# An antibody Fv against a helix and strand of bacterial acylphosphatase

The binder covered one side of a bacterial acylphosphatase, where a helix runs alongside a β-strand. This surface mixes charged side chains with aromatic and aliphatic ones. All structures and effects on binding described here came from computation, and none was measured at the bench.

Target: MVIRRRVVISGLVQGVAFRWYTRSKARELGLLGWVRNLANGRVEATFEGEEQNVYKMIEWCRRGPSHSRVEDLKIYEESPTGEFSDFEIRHTGGTLW

Starting Fv: VH: EVQLVESGGGLVQPGGSLRLSCAASGFNIFYYRIHWVRQAPGKGLEWVASILPLMDTTSYADSVKGRFTISADTSKNTAYLQMNSLRAEDTAVYYCAREPPFYTATTAGYYVEYWGQGTLVTVSS VL: DIQMTQSPSSLSASVGDRVTITCRASQSISGNRLAWYQQKPGKAPKLLIYSASKLQSGVPSRFSGSRSGTDFTLTISSLQPEDFATYYCQQYYRPGILTFGQGTKVELK

Predicted starting complex, target first:
Amino acid sequence: MVIRRRVVISGLVQGVAFRWYTRSKARELGLLGWVRNLANGRVEATFEGEEQNVYKMIEWCRRGPSHSRVEDLKIYEESPTGEFSDFEIRHTGGTLW
Amino acid sequence: EVQLVESGGGLVQPGGSLRLSCAASGFNIFYYRIHWVRQAPGKGLEWVASILPLMDTTSYADSVKGRFTISADTSKNTAYLQMNSLRAEDTAVYYCAREPPFYTATTAGYYVEYWGQGTLVTVSS
Amino acid sequence: DIQMTQSPSSLSASVGDRVTITCRASQSISGNRLAWYQQKPGKAPKLLIYSASKLQSGVPSRFSGSRSGTDFTLTISSLQPEDFATYYCQQYYRPGILTFGQGTKVELK
Repeated sequence: MVIRRRVVISGLVQGVAFRWYTRSKARELGLLGWVRNLANGRVEATFEGEEQNVYKMIEWCRRGPSHSRVEDLKIYEESPTGEFSDFEIRHTGGTLW
Repeated sequence: EVQLVESGGGLVQPGGSLRLSCAASGFNIFYYRIHWVRQAPGKGLEWVASILPLMDTTSYADSVKGRFTISADTSKNTAYLQMNSLRAEDTAVYYCAREPPFYTATTAGYYVEYWGQGTLVTVSS
Repeated sequence: DIQMTQSPSSLSASVGDRVTITCRASQSISGNRLAWYQQKPGKAPKLLIYSASKLQSGVPSRFSGSRSGTDFTLTISSLQPEDFATYYCQQYYRPGILTFGQGTKVELK
């Protein structure tokens, strides 16, 4: 089943290559979507793909890459749209909510 | 309804082995981290081990590493704790416990929300 | 590794009393990684508070949690007869690894 989740990740998560490792892992899991830094120091990502692989991606984010410290992870359910053709790093965004 | 039922406890001699079972119902253990937590008579709670079948990952407390093995059989919806080289200090009630779902529209949980009733392991000569 | 120290280890109180239990982390930790549990003799623990201050569903509003630095506090605003129990804090050290405080026993005076 294809699902979509948006996550917002707090902690020591910028300046530690978080976005690069996220893209690498998402592509390994066959997931589509994007990841970006937020101006408030957090990281935001959208993952769309097979349910089990989206869940694996979220659990990976709870650990984060080696020099990071993930302190909180908020998960938002969204309807899959099929709009993505790859998993990309996006430019830094503002707080969306 | 979420339920966890432990079994397999009993009396065993030092150096012996036991296998504990944690039978789950009301959810699919493939998607949830299951912990074993023990409590020696009159003592506090001590974390022992955890498994998340989705990620094929396990973790162990230093006090049991190399002696205990946590596993899961998703076809039986059951987690196991194989306990080898048992010592008197392993005497405890053993609980299995489940984390909340981490994939819902809530803050991902860093706690356990459901507990079994426990099974007693006694290690004595 | 992070050590969790609860104080007091035990206390005596009367029905209606305000009860405060403190859990101190040996290092700064995320406030979203601390939980409080209640355990009665012969029973499994029961979750009361998660993410330091959020009340679990079905738990009475007389229970609350708060944080100041590395100190986390469980408060029972007006102790009821069913609240005599042992209370544990728990820190989620990292995914898959839990650390419990040693417990605080709340007894009838």

The helix presented Gln52, Tyr55, Lys56, Ile58, Glu59, Trp60, Arg62 and Arg63, and the strand Val70 to Leu73 and Ile75. Target residues carry no prefix, whereas H: and L: mark the binder's heavy and light chains, each numbered sequentially rather than by an antibody scheme. Every trial was built on, and compared with, the best design so far.

## Around Glu59, Arg62 and Arg63

Trial 1 made the substitution L:R94Y in CDR-L3, where L:Arg94 had placed its positive charge close to Arg63. The change was predicted to boost binding and was kept. L:Tyr94 rested against Arg62 and Arg63 and hydrogen-bonded to the Arg62 backbone. The gain probably came from exchanging a repulsive charge for a neutral ring able to lie along arginine side chains.

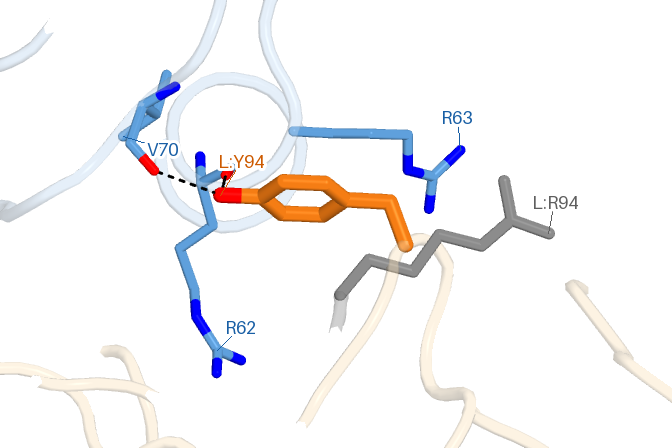
L:R94Y with Arg62, Arg63 and Val70, showing the old side chain in gray, the new one in orange and target residues in blue. Dashes in these pictures mark polar contacts in a single prediction; the description keeps to bonds found in a majority of the models.

In trial 2, H:M55V/H:Y110D replaced a CDR-H2 methionine touching Lys56 and Glu59 and a CDR-H3 tyrosine lying against Arg62. Predicted binding was weaker, and the pair was dropped. H:Val55 kept the same neighbours. H:Asp110 formed a salt bridge with Arg62, but H:Glu99 lost its own, so the design may have merely swapped ion pairs while giving up side-chain bulk.

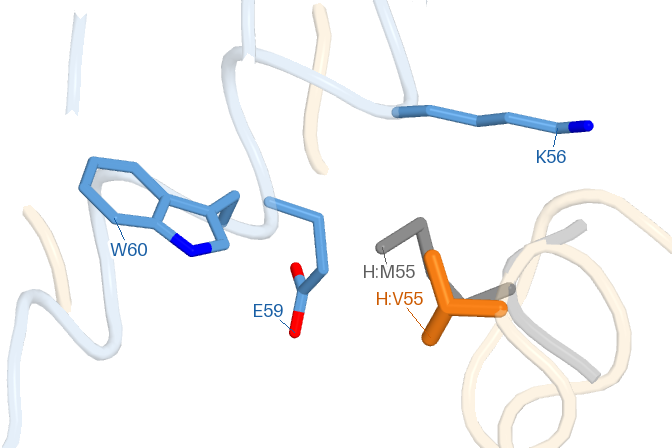
H:M55V with Lys56, Glu59 and Trp60.

Trial 3 combined H:T57L/L:Y94W. H:Thr57 had no consistent target contact, while L:Tyr94 engaged Arg62 and Arg63. The pair was expected to hurt greatly and was discarded. H:Leu57 found no partner, and L:Trp94 left both arginines and only grazed Ser68, although L:Tyr92 gained a hydrogen bond to Arg62. The larger indole may not have fitted the tyrosine's site.

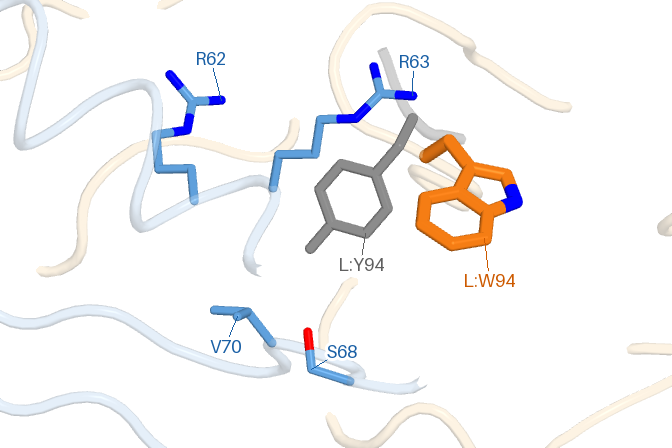
L:Y94W with Arg62, Arg63, Ser68 and Val70.

Trial 4 introduced H:R33Y/H:A105T. In CDR-H1, H:Arg33 had formed a salt bridge with Glu59 but sat near the like-charged Arg62; in CDR-H3, H:Ala105 touched Glu77. Predicted binding was stronger, and both substitutions were carried forward. H:Tyr33 lay against Glu59 and hydrogen-bonded to it and to Arg63, while H:Thr105 reached Ile75, Tyr76 and Glu77. L:Arg33 added a hydrogen bond to the Glu71 backbone, though Arg62 lost its links to H:Glu99 and the H:Gly109 backbone. A hydroxyl that both donates and accepts hydrogen bonds plausibly suited this mixed-charge patch, but the two substitutions could not be credited separately.

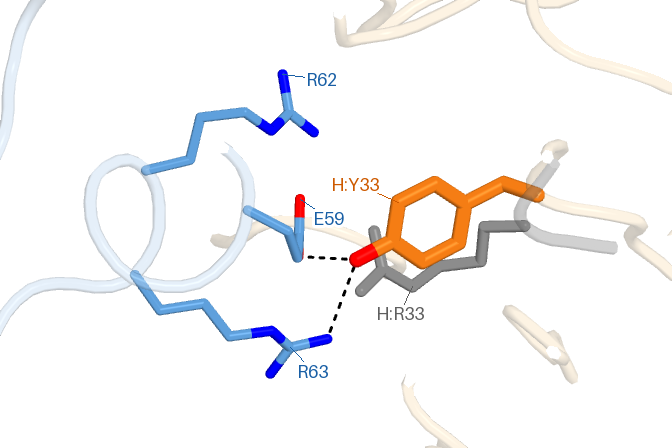
H:R33Y with Glu59, Arg62 and Arg63.

## CDR-H3 and the middle of the helix

Trial 5 tested H:F102L alone, at a CDR-H3 phenylalanine nestled against Ile58, Glu59 and Arg62. It was predicted to diminish binding sharply, and the phenylalanine stayed. H:Leu102 only brushed Glu59 and Ile75, suggesting that a hydrophobic side chain was not enough without the ring's reach and flat face.

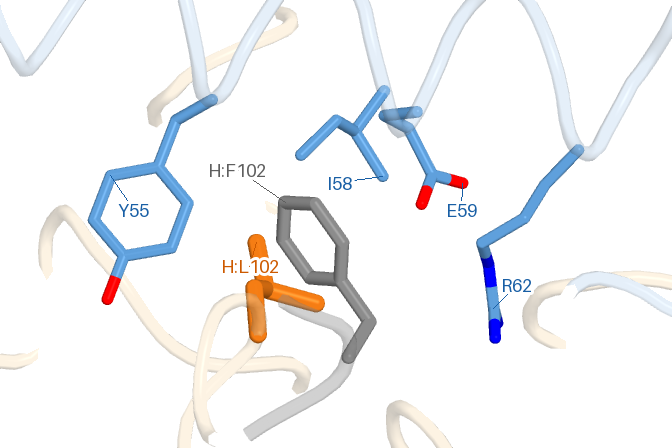
H:F102L with Tyr55, Ile58, Glu59 and Arg62.

In trial 6, H:Y33D/H:Y103E put acids in place of the tyrosine bonded to Glu59 and Arg63 and the tyrosine resting on Tyr55. Predicted binding was far weaker, and neither was kept. The complex could not be modelled reliably, so no new contacts could be read. Losing both rings, and bringing negative charge towards Glu59, were possible causes.

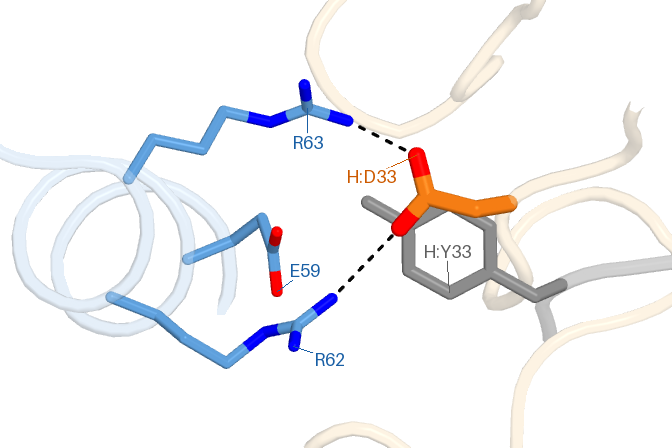
H:Y33D with Glu59, Arg62 and Arg63.

Trial 7 paired H:Y103F/L:Y92I, changing the ring on Tyr55 and a CDR-L3 tyrosine with no stable target contact. Together they were expected to help, and this became the best design so far. H:Phe103 still lay against Tyr55, and L:Ile92 likewise made no lasting contact. The hydroxyl at H:103 thus seemed dispensable, but the contacts did not explain the gain or show which substitution supplied it.

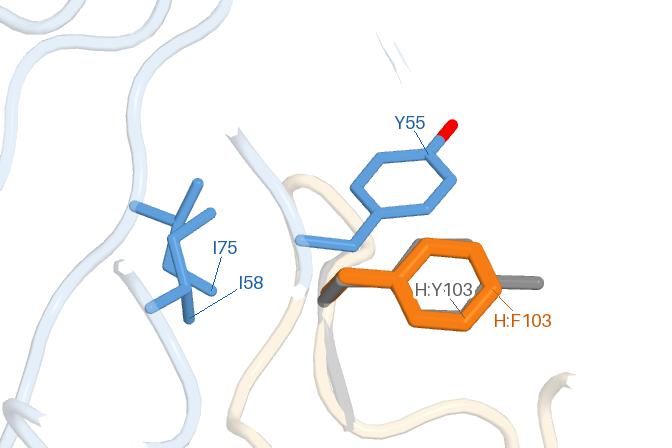
H:Y103F with Tyr55, Ile58 and Ile75.

Trial 8, H:F102I, returned to the ring that touched Ile58, Glu59 and Arg62. The model predicted much weaker binding, and the change was rejected. H:Ile102 made only glancing contact with Tyr55, Glu59 and Arg62. Elsewhere H:Thr57 met Arg63, but H:Tyr31 lost its packing against Gln52 and L:Pro95 its backbone hydrogen bond to Arg63. Like leucine, isoleucine apparently could not fill the ring's place.

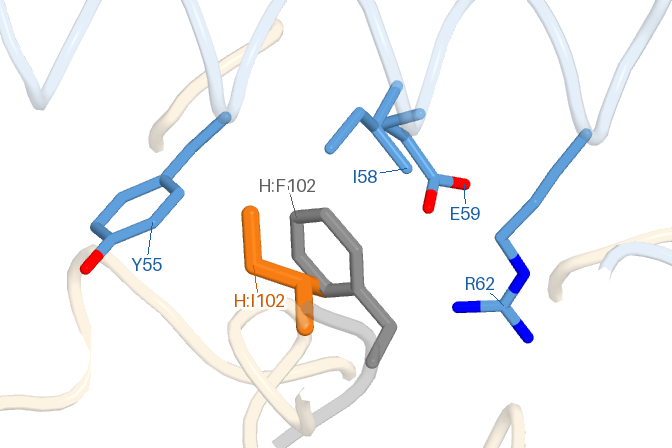
H:F102I with Tyr55, Ile58, Glu59 and Arg62.

Trial 9 placed a polar amide at the same site against Ile58, Glu59 and Arg62, with H:F102N. This too was expected to hurt severely and was set aside. H:Asn102 touched Arg62 and made a backbone hydrogen bond to it, but no longer reached Ile58 or Glu59. H:Phe103 picked up Ile58 and H:Thr104 met Tyr55, yet these shifts seemingly could not make up for the missing ring.

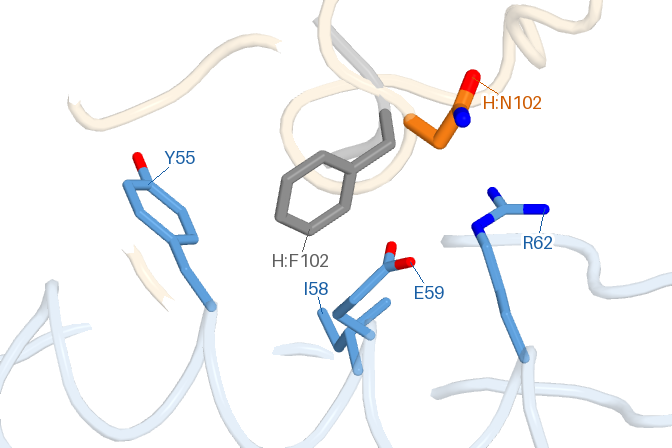
H:F102N with Tyr55, Ile58, Glu59 and Arg62.

In trial 10, H:T104L/H:G109E altered CDR-H3 residues that only skimmed Ile75 and Arg62, respectively. A large drop in binding was predicted, so both were abandoned. H:Leu104 reached Tyr55, while H:Glu109 found no regular partner. H:Phe102 gained contact with Leu73 and Ile75 and the H:Glu99 salt bridge to Arg62 returned, but H:Tyr110 lost a hydrogen bond to Arg62 and H:Tyr31 its packing against Gln52. The loop may have rearranged, perhaps because it needed the flexibility of glycine.

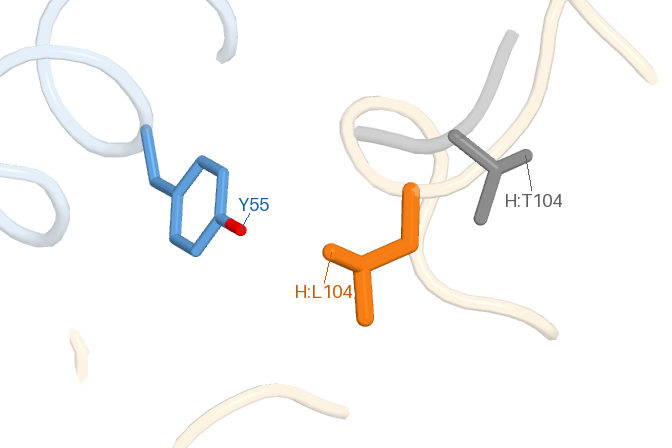
H:T104L with Tyr55.

## CDR-H2, CDR-L3 and the flanks of the helix

Trial 11 made H:L54V/L:Y94L, where H:Leu54 had lain across Tyr55 and Lys56 and L:Tyr94 against Arg63. The pair was predicted to diminish binding greatly and was not retained. H:Val54 touched Gln52 and Lys56 but not Tyr55, L:Leu94 had no persistent contact, and H:Tyr31 lost its hold on Gln52. Smaller side chains probably loosened both ends of the helix, though their separate costs were unknown.

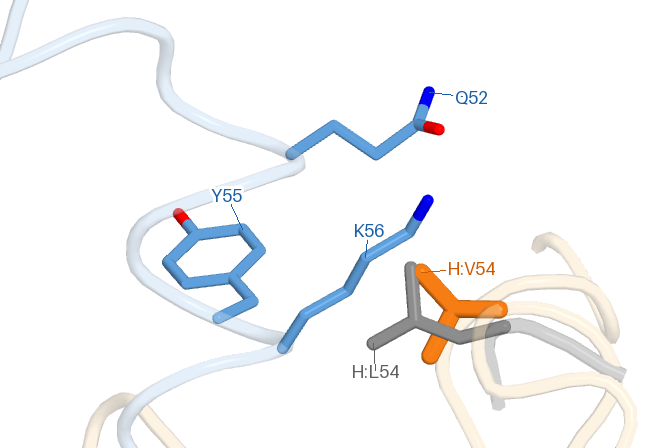
H:L54V with Gln52, Tyr55 and Lys56.

Trial 12 changed a CDR-L3 tyrosine that had no regular contact with the target, through L:Y93H. Predicted binding was essentially unchanged, and the tyrosine was left in place. L:His93 also stayed clear of the target, consistent with a position that contributed little directly.

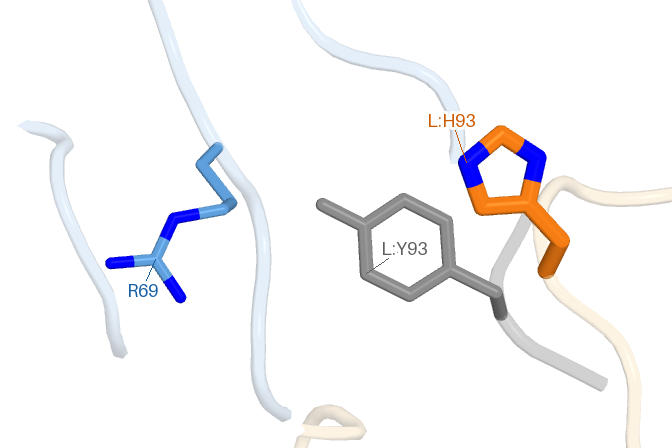
L:Y93H with Arg69.

Trial 13, H:T57W/H:E99Q, replaced residues in faint contact with Arg63 and Arg62, respectively. It was expected to hurt and went no further. H:Trp57 spread over Glu59, Trp60 and Arg63, while H:Gln99 had no stable partner. However, H:Tyr33 lost its hydrogen bond to Arg63 and H:Tyr31 parted from Gln52. The indole may have gained surface at the expense of established interactions, or removing the acid near Arg62 may have been costly.

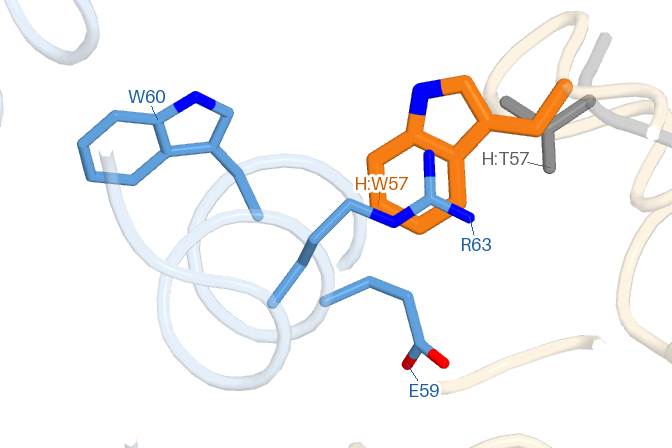
H:T57W with Glu59, Trp60 and Arg63.

In trial 14, H:Y33S/H:T57I changed the tyrosine bridging Glu59 and Arg63 and the threonine that grazed Arg63. Binding was predicted to be far weaker, and the pair was rejected. H:Ile57 leaned on Arg63 and H:Glu99 regained its salt bridge to Arg62, but H:Ser33 made no sustained contact. The hydrogen bonds from H:Tyr31 to Gln52 and H:Tyr110 to Arg62 also disappeared. A hydroxyl on so short a side chain presumably could not reach the helix.

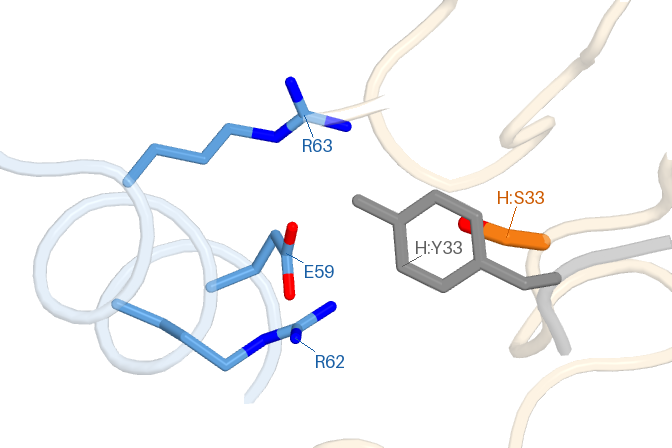
H:Y33S with Glu59, Arg62 and Arg63.

## The arginine pair, the strand and the helix face

Trial 15 combined H:G109D/L:P95L. H:Gly109 lay at the fringe of Arg62, while L:Pro95 sat against Arg62 and Arg63 and hydrogen-bonded to the latter through its backbone. The substitutions were predicted to diminish binding and were discarded. H:Asp109 found no partner, L:Leu95 kept only its packing against Arg63, and L:Arg33 lost a hydrogen bond to the Val70 backbone. Replacing glycine and proline may have altered the shape of either loop.

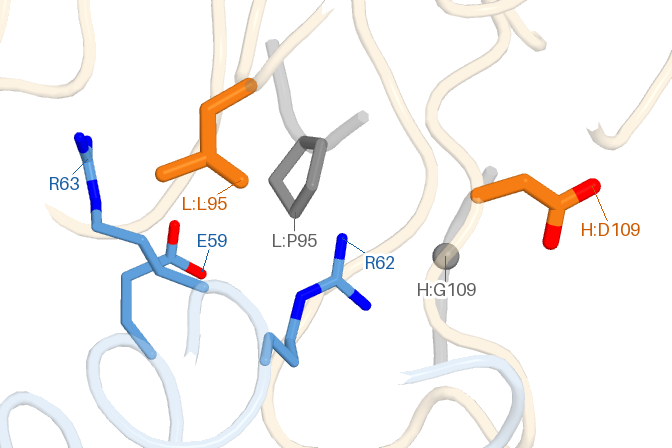
L:P95L and H:G109D with Glu59, Arg62 and Arg63.

Trial 16 tested H:T105V at a threonine that by then only brushed Ile75. It was expected neither to help nor to hurt appreciably, so threonine remained. The similarly shaped H:Val105 touched Ile75 and Tyr76, while L:Pro95 lost its backbone hydrogen bond to Arg63. The threonine hydroxyl appeared unimportant here.

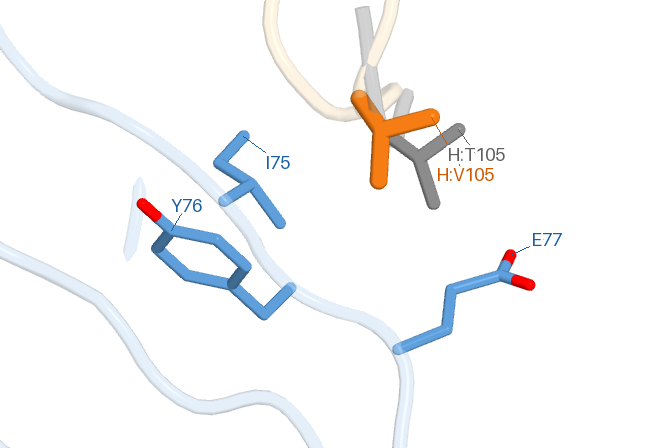
H:T105V with Ile75, Tyr76 and Glu77.

In trial 17, H:F102D/H:Y110W replaced the ring against Ile58, Glu59 and Arg62 and the tyrosine that touched and hydrogen-bonded to Arg62. Predicted binding fell steeply, and neither change was adopted. H:Asp102 had no dependable contact, and H:Trp110 stayed against Arg62 without the hydrogen bond. L:Tyr93 engaged Arg69, while L:Arg33 lost its bond to the Glu71 backbone. Given the single substitutions at H:102, losing that ring was probably enough to explain the result.

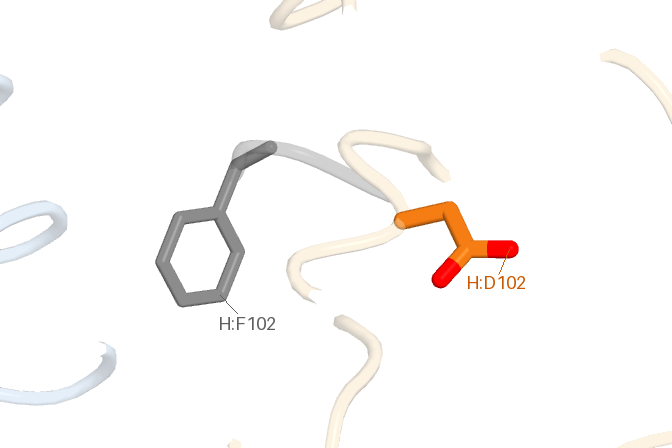
H:F102D with the previous binder superposed on the new pose and no target residue drawn.

Trial 18 made H:Y33H/H:L54Q, at the tyrosine bonded to Glu59 and Arg63 and the leucine covering Tyr55 and Lys56. The pair was expected to hurt badly and was dropped. No trustworthy binding arrangement emerged, leaving the cause uncertain. Histidine may have been too short to span its partners, or glutamine too polar for the leucine's site.

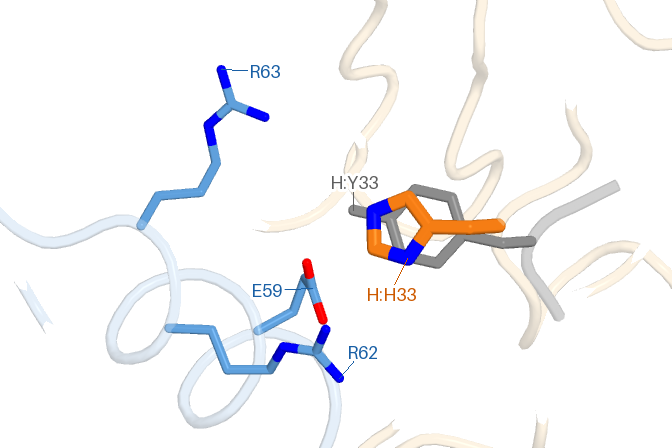
H:Y33H with Glu59, Arg62 and Arg63.

## What this surface asks of a binder

The best design overall came from trial 7 and carried H:R33Y/H:Y103F/H:A105T/L:Y92I/L:R94Y. Its interface was modelled with confidence, and its predicted binding was far stronger than that of the starting Fv.

Final Fv: VH: EVQLVESGGGLVQPGGSLRLSCAASGFNIFYYYIHWVRQAPGKGLEWVASILPLMDTTSYADSVKGRFTISADTSKNTAYLQMNSLRAEDTAVYYCAREPPFFTTTTAGYYVEYWGQGTLVTVSS VL: DIQMTQSPSSLSASVGDRVTITCRASQSISGNRLAWYQQKPGKAPKLLIYSASKLQSGVPSRFSGSRSGTDFTLTISSLQPEDFATYYCQQIYYPGILTFGQGTKVELK

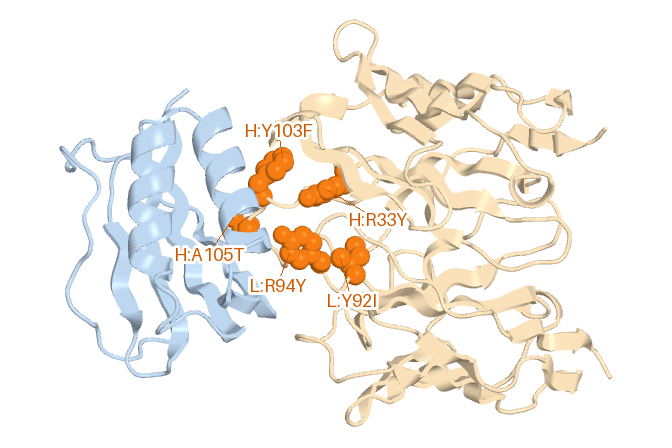
The final complex, with the target in pale blue, the binder in pale orange and side chains that differ from the start as orange spheres.

The predictions favored neutral aromatic side chains along the charged helix. The clearest case was phenylalanine at H:102, against Ile58, Glu59 and Arg62, where leucine, isoleucine and asparagine each carried a large predicted cost. Tyrosine was favored over arginine at L:94, beside Arg63. The best design also had tyrosine at H:33, bridging Glu59 and Arg63, and at H:110, against Arg62, although alternatives at both were tested only in pairs.

Around this core, H:Phe30 and H:Tyr31 covered Gln52, a ring at H:103 met Tyr55, and H:Leu52, H:Leu54 and H:Met55 supplied nonpolar contact with Tyr55, Lys56 and Glu59. L:Pro95 rested against the arginine pair, while L:Ser30 and L:Arg33 held the strand at Val70 and Glu71. L:93 and H:105 tolerated conservative changes.

The predictions argued against placing positive charge beside Arg62 and Arg63, but gave no support to adding acids, since every design that did so had weaker predicted binding. They also disfavored designs that shortened the contacting side chains, enlarged H:57, or replaced H:Gly109 or L:Pro95, though much of that evidence came from paired substitutions. Above all, they favored keeping well-fitted rings on the helix over gaining contacts at its margins.